The target is the KEOPS complex subunit Cgi121 from Candidatus Methanomassiliicoccus intestinalis.

Target sequence: MSKVCVLGARGNFVIEELKGKLQEIGVLGLDPQMVCGKDHLLAAADCAQRAFATQHHICSTLAMETMLYASGERQIAKAAEKMSIKSPQEVALVIFDRDPQEVLTQLSLTLDDTLLEPSEEKMLRFGISQAELASVTASKKYDLVLEHVAFASLRNK

Starting binder: MSMSKKDELIEELRKKLAKFLEKYGLKAIAESLKAFSFEEYLDRLDAIGDSPGEIRKKFKKNPEDFSEKDLEELLKIAEETIKAYEKRLQ

The two are predicted to dock like this:
Amino acid sequence: MSKVCVLGARGNFVIEELKGKLQEIGVLGLDPQMVCGKDHLLAAADCAQRAFATQHHICSTLAMETMLYASGERQIAKAAEKMSIKSPQEVALVIFDRDPQEVLTQLSLTLDDTLLEPSEEKMLRFGISQAELASVTASKKYDLVLEHVAFASLRNK
Amino acid sequence: MSMSKKDELIEELRKKLAKFLEKYGLKAIAESLKAFSFEEYLDRLDAIGDSPGEIRKKFKKNPEDFSEKDLEELLKIAEETIKAYEKRLQ
């Protein structure tokens, strides 16, 4: 099983150039506004690693499989539309089997994990309704995103 | 005040979905079902079905037009759908 590091980062980049660099080195880059905590992406990466270990994966790379689960979508095209980098200054990274500091240096990015802090605004943007948020105890609101990731894993088998 | 027969059948559907979700560790989602309309229950059931929208296609009705008989049939379909899904997990 790959070692996984999840972090938030800031920089000043051209989005398509950063996407190209990320693809070359096998690092997943996502929109931090769609990320509700480090555990959101850690859970998605765990689902993806298990899918690869059991030959149940849908995508050709661990990064794309992780994005699929993190999005809660059934289709990779919808997952990409939802989760792709949208700001030229902010990115969430999922790093597999690499030194996180080396990755940040190579990409000219600065660590900022506050970008990954969960919020109700992010949950609504992610697709959790106001009614859903109001229907669970306050301590479980954060779990709702994680469980949408887990449910996506069950749907994909 | 007592619930209507239709409300009782819809609540039974919620309970079946919640029990399924709890079995697979999805307690927050199961808890959130209380906030869902009947239409949203149909959407959740379609999500675990063999093909997208198969349940919606079968009834070809707006959710508000479901009769008691439609709901009784839906409960049987929901149980079959969950059972088929659990077989796929094996």
């Amino acid at each position: 099983m790959s070692k996984v590091c999840v972090l938030g980062a800031r920089g000043n980049f051209v989005i398509e150039e950063l996407k190209g660099k990320l693809q070359e080195i096998g690092v997943l880059g996502l929109d931090p506004q769609m990320v509700c905590g480090k555990d959101h992406l850690l859970a998605a990466a765990d689902c993806a690693q298990r899918a690869f270990a059991t030959q149940h994966h849908i995508c050709s790379t661990l990064a794309m499989e992780t994005m699929l689960y993190a999005s809660g979508e059934r289709q990779i095209a919808k997952a990409a539309e939802k989760m792709s980098i949208k700001s030229p200054q902010e990115v969430a990274l999922v790093i597999f089997d690499r030194d996180p500091q080396e990755v940040l240096t190579q990409l000219s990015l600065t660590l900022d994990d506050t970008l990954l802090e969960p919020s109700e605004e992010k949950m609504l943007r992610f697709g959790i309704s106001q009614a859903e948020l109001a229907s669970v105890t306050a301590s479980k609101k954060y779990d709702l995103v994680l469980e949408h990731v887990a449910f996506a894993s069950l749907r994909n088998k | 005040m007592s619930m209507s027969k239709k409300d009782e059948l819809i609540e039974e559907l919620r309970k079946k979905l919640a029990k399924f979700l709890e079995k697979y560790g999805l307690k927050a989602i199961a808890e959130s079902l209380k906030a869902f309309s009947f239409e949203e229950y149909l959407d959740r059931l379609d999500a675990i079905g063999d093909s997208p929208g198969e349940i919606r296609k079968k009834f070809k009705k707006n959710p508000e037009d479901f009769s008691e008989k439609d709901l009784e049939e839906l409960l049987k379909i929901a149980e079959e759908t969950i059972k088929a899904y659990e077989k796929r997990l094996q």

Every structure and binding outcome here comes from computation, not measurement.

Problem: Evaluate Ala35→Thr in the binder: better, worse or equivalent?

Solution: A worse binder, by prediction. Ala35, in helix 2, rests against the target's Ala131, and the variant has no reliable placement. Threonine's branched side chain may crowd this spot, and it suits helices less well.

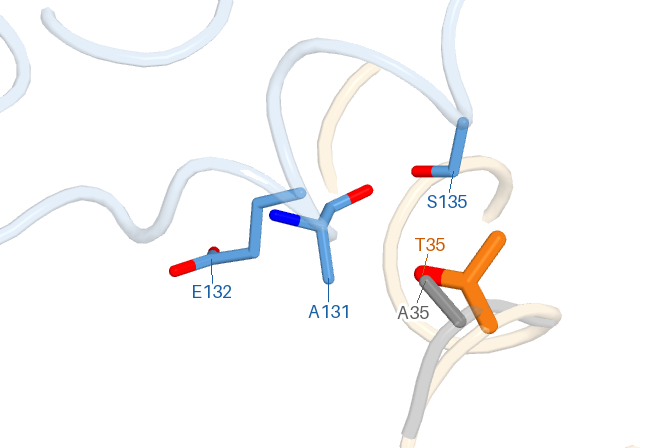
Ala35→Thr overlaid on the earlier pose near target Ala131, Glu132 and Ser135, with the old side chain gray, the new one orange and target residues blue. Only one of the repeated predictions is pictured each time, with dashes for its possible hydrogen bonds; the text counts only contacts that most of the models share.

Problem: True or false: relative to the best design so far, Gly25→Met would favor binding.

Solution: False; it is predicted to disfavor binding. Gly25 sits in a loop and only grazes the target's Glu147. With methionine, the binder's position becomes uncertain. The loop may need a backbone shape that glycine adopts most easily.

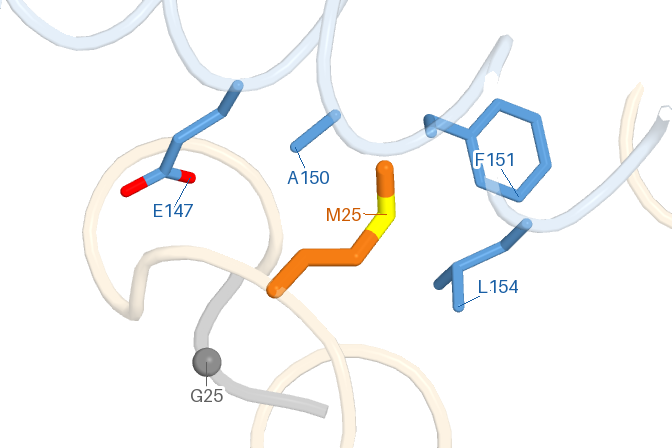
Gly25→Met overlaid on the earlier pose, with target Glu147, Ala150, Phe151 and Leu154.

Problem: Briefly: Leu26→Phe and binding?

Solution: A predicted improvement, so Phe26 is kept. In this loop, leucine touches the target's Glu147 and Phe151. Phenylalanine keeps both and also reaches Ala150 and Leu154, its broad ring apparently covering more of a hydrophobic patch. The binder's Ser32 also gains a hydrogen bond to target Glu132.

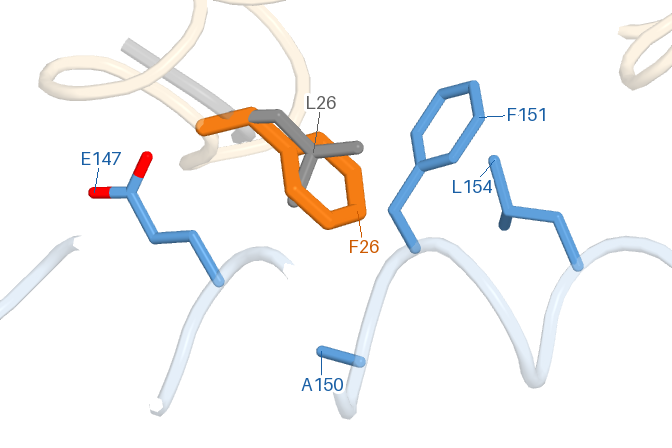
Leu26→Phe beside target Glu147, Ala150, Phe151 and Leu154.

Problem: Does Gly25→Tyr + Ile29→Ser + Arg44→Ile retain, exceed or fall short of the binding of the best design so far?

Solution: It falls far short in the prediction, with no dependable pose. Ile29, in helix 2, lies against the target's Glu147 and His148, and Arg44, in helix 3, against its Phe151. Serine offers little packing surface and the loop loses its glycine, but these effects cannot be separated.

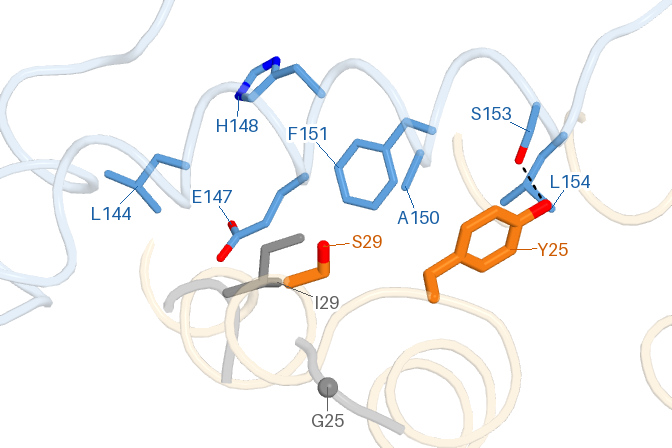
Ile29→Ser and Gly25→Tyr, with target residues including Glu147, His148 and Phe151.

Problem: Could you help me understand how Ala28→Lys + Lys34→Arg + Tyr85→Phe affects recognition of the target?

Solution: Predicted recognition suffers badly, and no trustworthy pose emerges. In helix 2, Ala28 nestles against the target's Asp143 and Leu144, while Lys34 touches its Ser135. Tyr85, in helix 5, meets target Leu154. Lysine may be too long for alanine's niche, though any of these mutations could contribute.

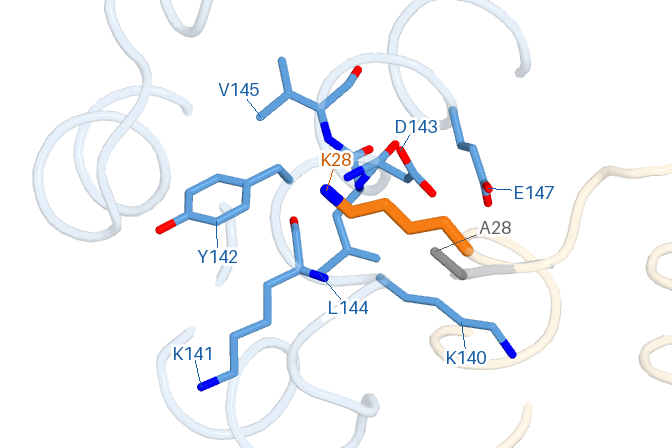
Ala28→Lys overlaid on the earlier pose, near target Asp143, Leu144 and Glu147.

Problem: Evaluate Gly25→Arg: better binder, worse binder or equivalent?

Solution: A much worse binder is predicted, with no settled placement. Arginine might have paired with the target's nearby Glu147, yet it fails as methionine did, which again suggests the loop depends on glycine's flexibility or small size.

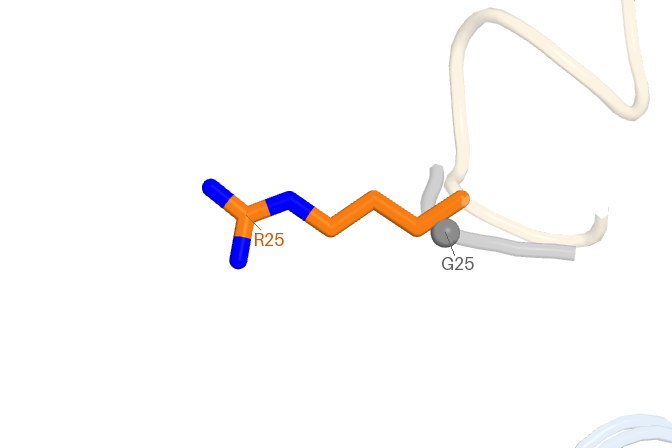
Gly25→Arg, with no target residue near enough to draw.

Problem: True or false: Glu31→Thr would favor binding.

Solution: False; binding is expected to weaken. From helix 2, Glu31 touches the target's Val136, hydrogen bonds to its Thr137 backbone and forms a salt bridge with its Lys140. Short, neutral threonine probably cannot replace these links, and the pose becomes uncertain.

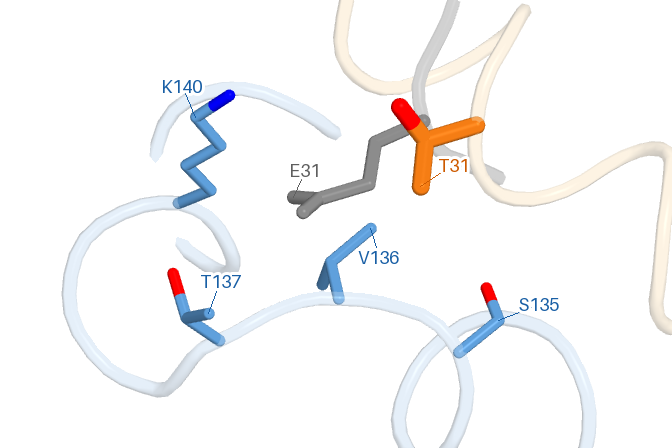
Glu31→Thr near target Val136, Thr137 and Lys140.

Problem: Briefly: Glu31→Lys and binding?

Solution: It sharply impairs predicted binding, leaving no credible pose. Lysine has the reach threonine lacks, but would bring a positive charge toward the target's Lys140. Both results suggest this position wants an acid.

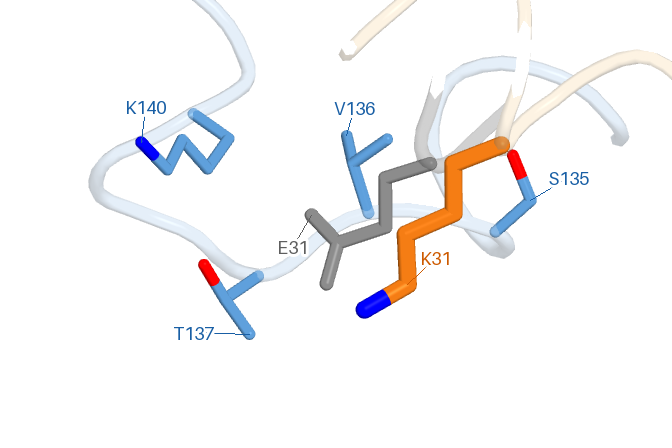
Glu31→Lys near target Val136, Thr137 and Lys140.

Problem: Determine whether Leu89→Ala retains, exceeds or falls short of the binding of the best design so far.

Solution: It exceeds it in the prediction, and Ala89 carries forward. Leu89, at the end of helix 5, leans on the target's Lys157, whereas alanine makes no lasting contact. The binder's Arg44 and Arg88 now sit near like charges, target Arg155 and Lys157 respectively. The contacts do not explain this gain.

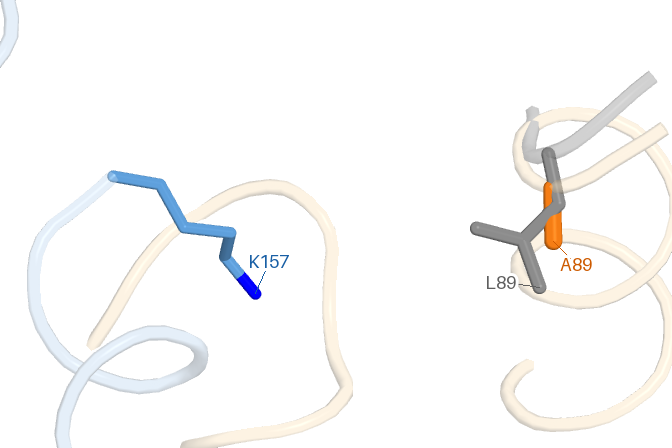
Leu89→Ala beside target Lys157.

Problem: I wonder how Arg44→Pro affects recognition of the target.

Solution: Modelled recognition suffers greatly. Arg44 lies against the target's Phe151, which proline scarcely reaches. Moving a positive charge away from target Arg155 does not compensate, nor do new contacts from the binder's Lys34 and Ile48. Proline probably both sacrifices packing and disturbs helix 3.

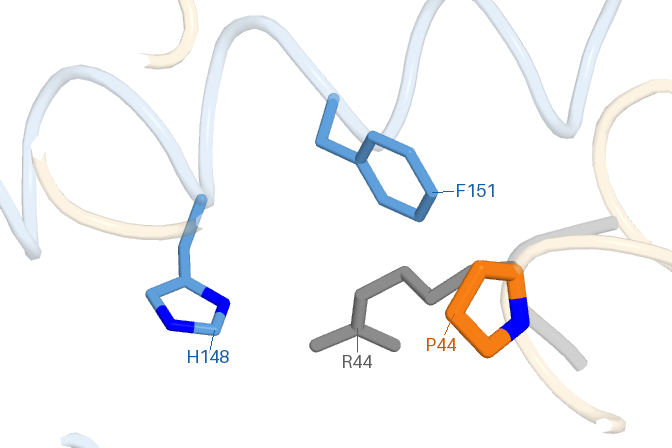
Arg44→Pro near target His148 and Phe151.

Problem: Evaluate Phe26→Leu: better binder, worse binder or equivalent?

Solution: Far worse, by prediction. Leucine still meets the target's Glu147 and Phe151 but loses Ala150, and the hydrogen bond from binder Ser32 to target Glu132 disappears. The binder's Phe20, Tyr24 and Ile48 pick up contacts without making up the loss. This reversal supports the value of the larger ring.

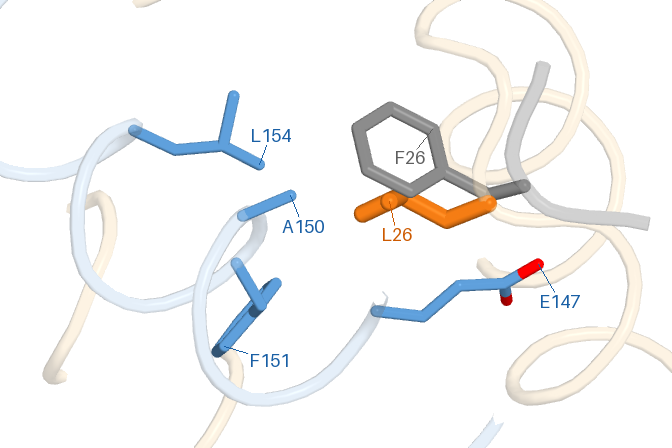
Phe26→Leu beside target Glu147, Ala150, Phe151 and Leu154.

Problem: True or false: Ala35→Gly + Glu40→Arg + Arg44→Met would favor binding.

Solution: True in the prediction, and all three are kept. Position 35 trades contact with the target's Ala131 for a backbone hydrogen bond to its Ser135. In helix 3, Glu40 had no stable partner, while Arg40 forms a salt bridge with target Glu132. Met44 stays on target Phe151 without putting a positive charge near Arg155. Other contacts shift too, including loss of the binder's Ser32 hydrogen bond. Each mutation makes chemical sense, but this round cannot credit any one alone.

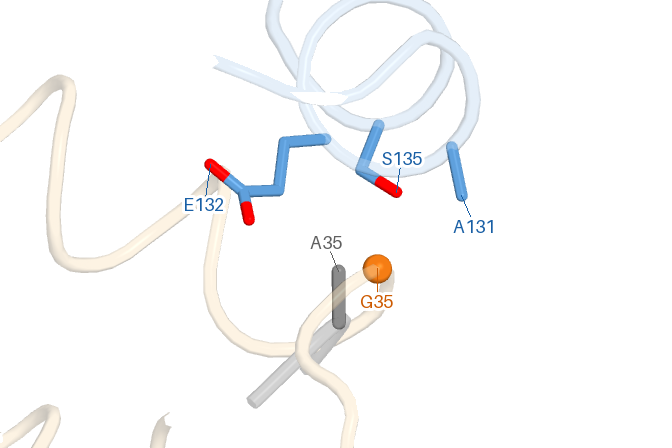
Ala35→Gly near target Ala131, Glu132 and Ser135.

Problem: Briefly: Ile48→Met and binding?

Solution: A large predicted loss. Both side chains touch the target's Phe151 from helix 3, but the methionine variant docks differently. Isoleucine's stiffer, branched shape may help hold the original arrangement.

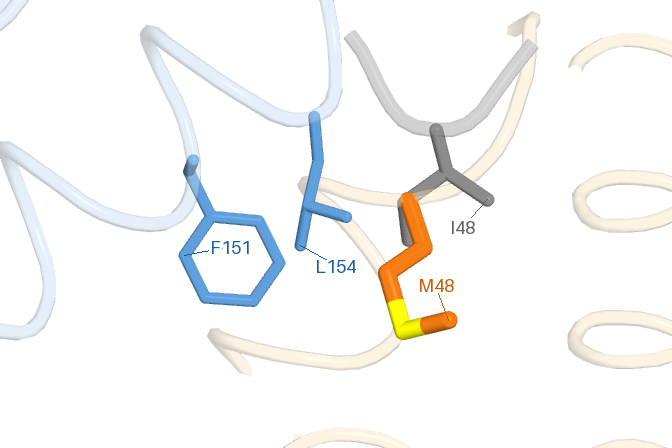
Ile48→Met near target Phe151 and Leu154.

Problem: Does Ala28→Trp + Ile29→Ser + Glu31→Trp retain, exceed or fall short of the binding of the best design so far?

Solution: It is predicted to fall far short, with no convincing placement. Ala28 and Ile29 both hydrogen bond through their backbones to the target's Glu147, and Glu31 pairs with its Lys140. Added bulk, reduced packing and the missing charge are all plausible causes.

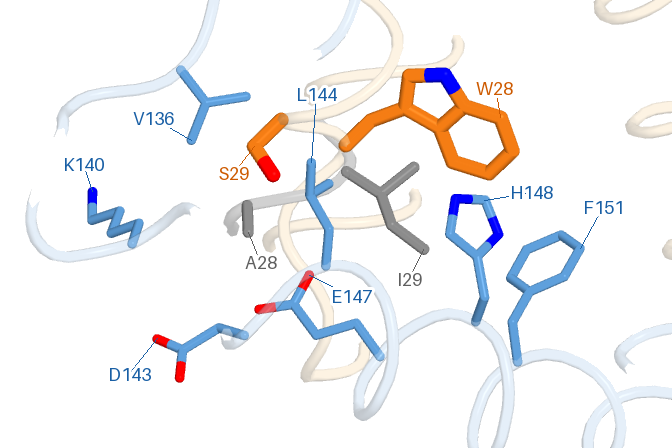
Ala28→Trp and Ile29→Ser overlaid on the earlier pose, near target Asp143, Leu144, Glu147 and His148.

Problem: Could you explain the effect of Phe36→His on recognition of the target?

Solution: Recognition is expected to suffer severely. Phe36, in a loop, rests on the target's Glu132. Histidine keeps that contact and adds a hydrogen bond, but binder Phe20, Glu31 and Arg40 each lose an interaction. The more hydrophobic ring may support the surrounding structure better.

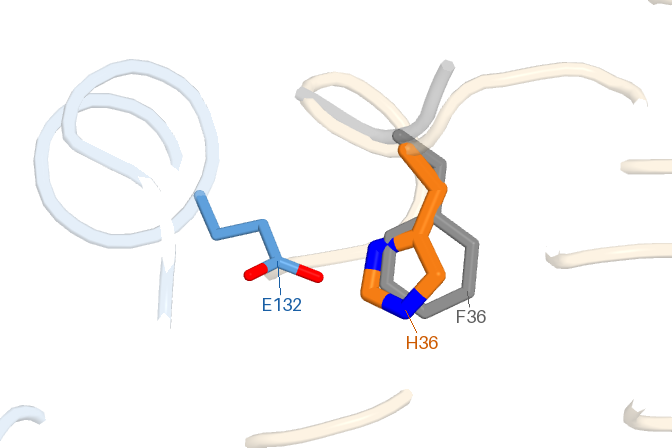
Phe36→His beside target Glu132.

Problem: Evaluate Gly25→Val + Ala28→Arg + Arg88→His: better binder, worse binder or equivalent?

Solution: Much worse in the prediction, and the binder sits differently. Val25 contacts the target's Arg50, Ala150 and Leu154. Arg28 loses alanine's backbone bond to target Glu147 and forms salt bridges with Asp39 and Asp143. Position 88, in helix 5, leaves target Lys157 and just brushes His56. Attractive new contacts need not offset a lost arrangement, and no single mutation can be blamed.

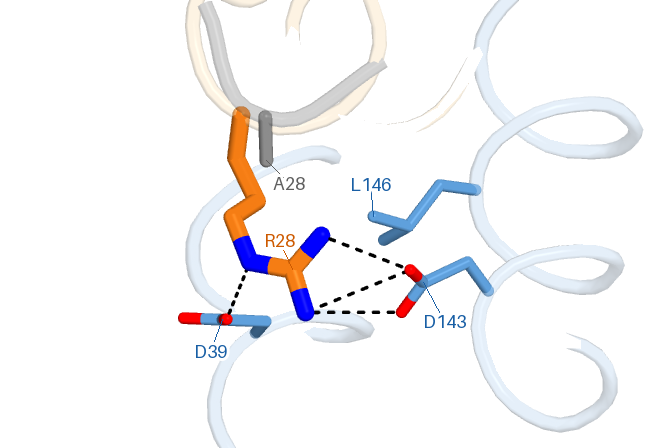
Ala28→Arg with the old binder overlaid on the new pose, near target Asp39, Asp143 and Leu146.

The best design overall comes from round 12 and carries Leu26→Phe + Ala35→Gly + Glu40→Arg + Arg44→Met + Leu89→Ala. It is predicted to bind far better than the starting design, with a confidently modelled interface.

Final binder: MSMSKKDELIEELRKKLAKFLEKYGFKAIAESLKGFSFERYLDMLDAIGDSPGEIRKKFKKNPEDFSEKDLEELLKIAEETIKAYEKRAQ

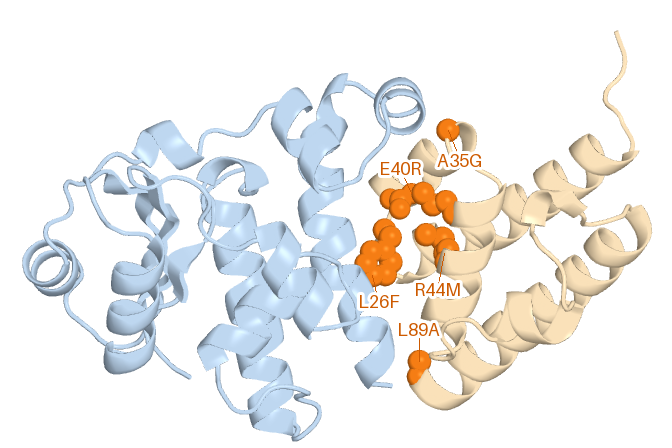
The final complex, with the target pale blue, the binder pale orange and side chains that differ from the start as orange spheres.

The predictions favor hydrophobic cover for the target's Ala150, Phe151 and Leu154. The binder supplies it with Phe26, which outperforms leucine, supported by Phe20, Leu21, Met44, Ala47, Ile48 and Tyr85. Binder residues 27 to 29 offer backbone hydrogen bonds to target Glu147, in a stretch that seems to suit a small Ala28 and a hydrophobic Ile29.

Around this core, the predictions favor complementary charges, most clearly binder Glu31 against target Lys140. Binder Arg40 and Asp50 also pair with target Glu132 and Arg74 respectively, though neither is tested alone. Glycine at binder position 25, a very small residue at 35 and phenylalanine at 36 are preferred, while alanine beats leucine at 89. The changes to avoid are a side chain at 25, threonine or lysine at 31, threonine at 35, histidine at 36, proline at 44, methionine at 48 and probably bulk at 28.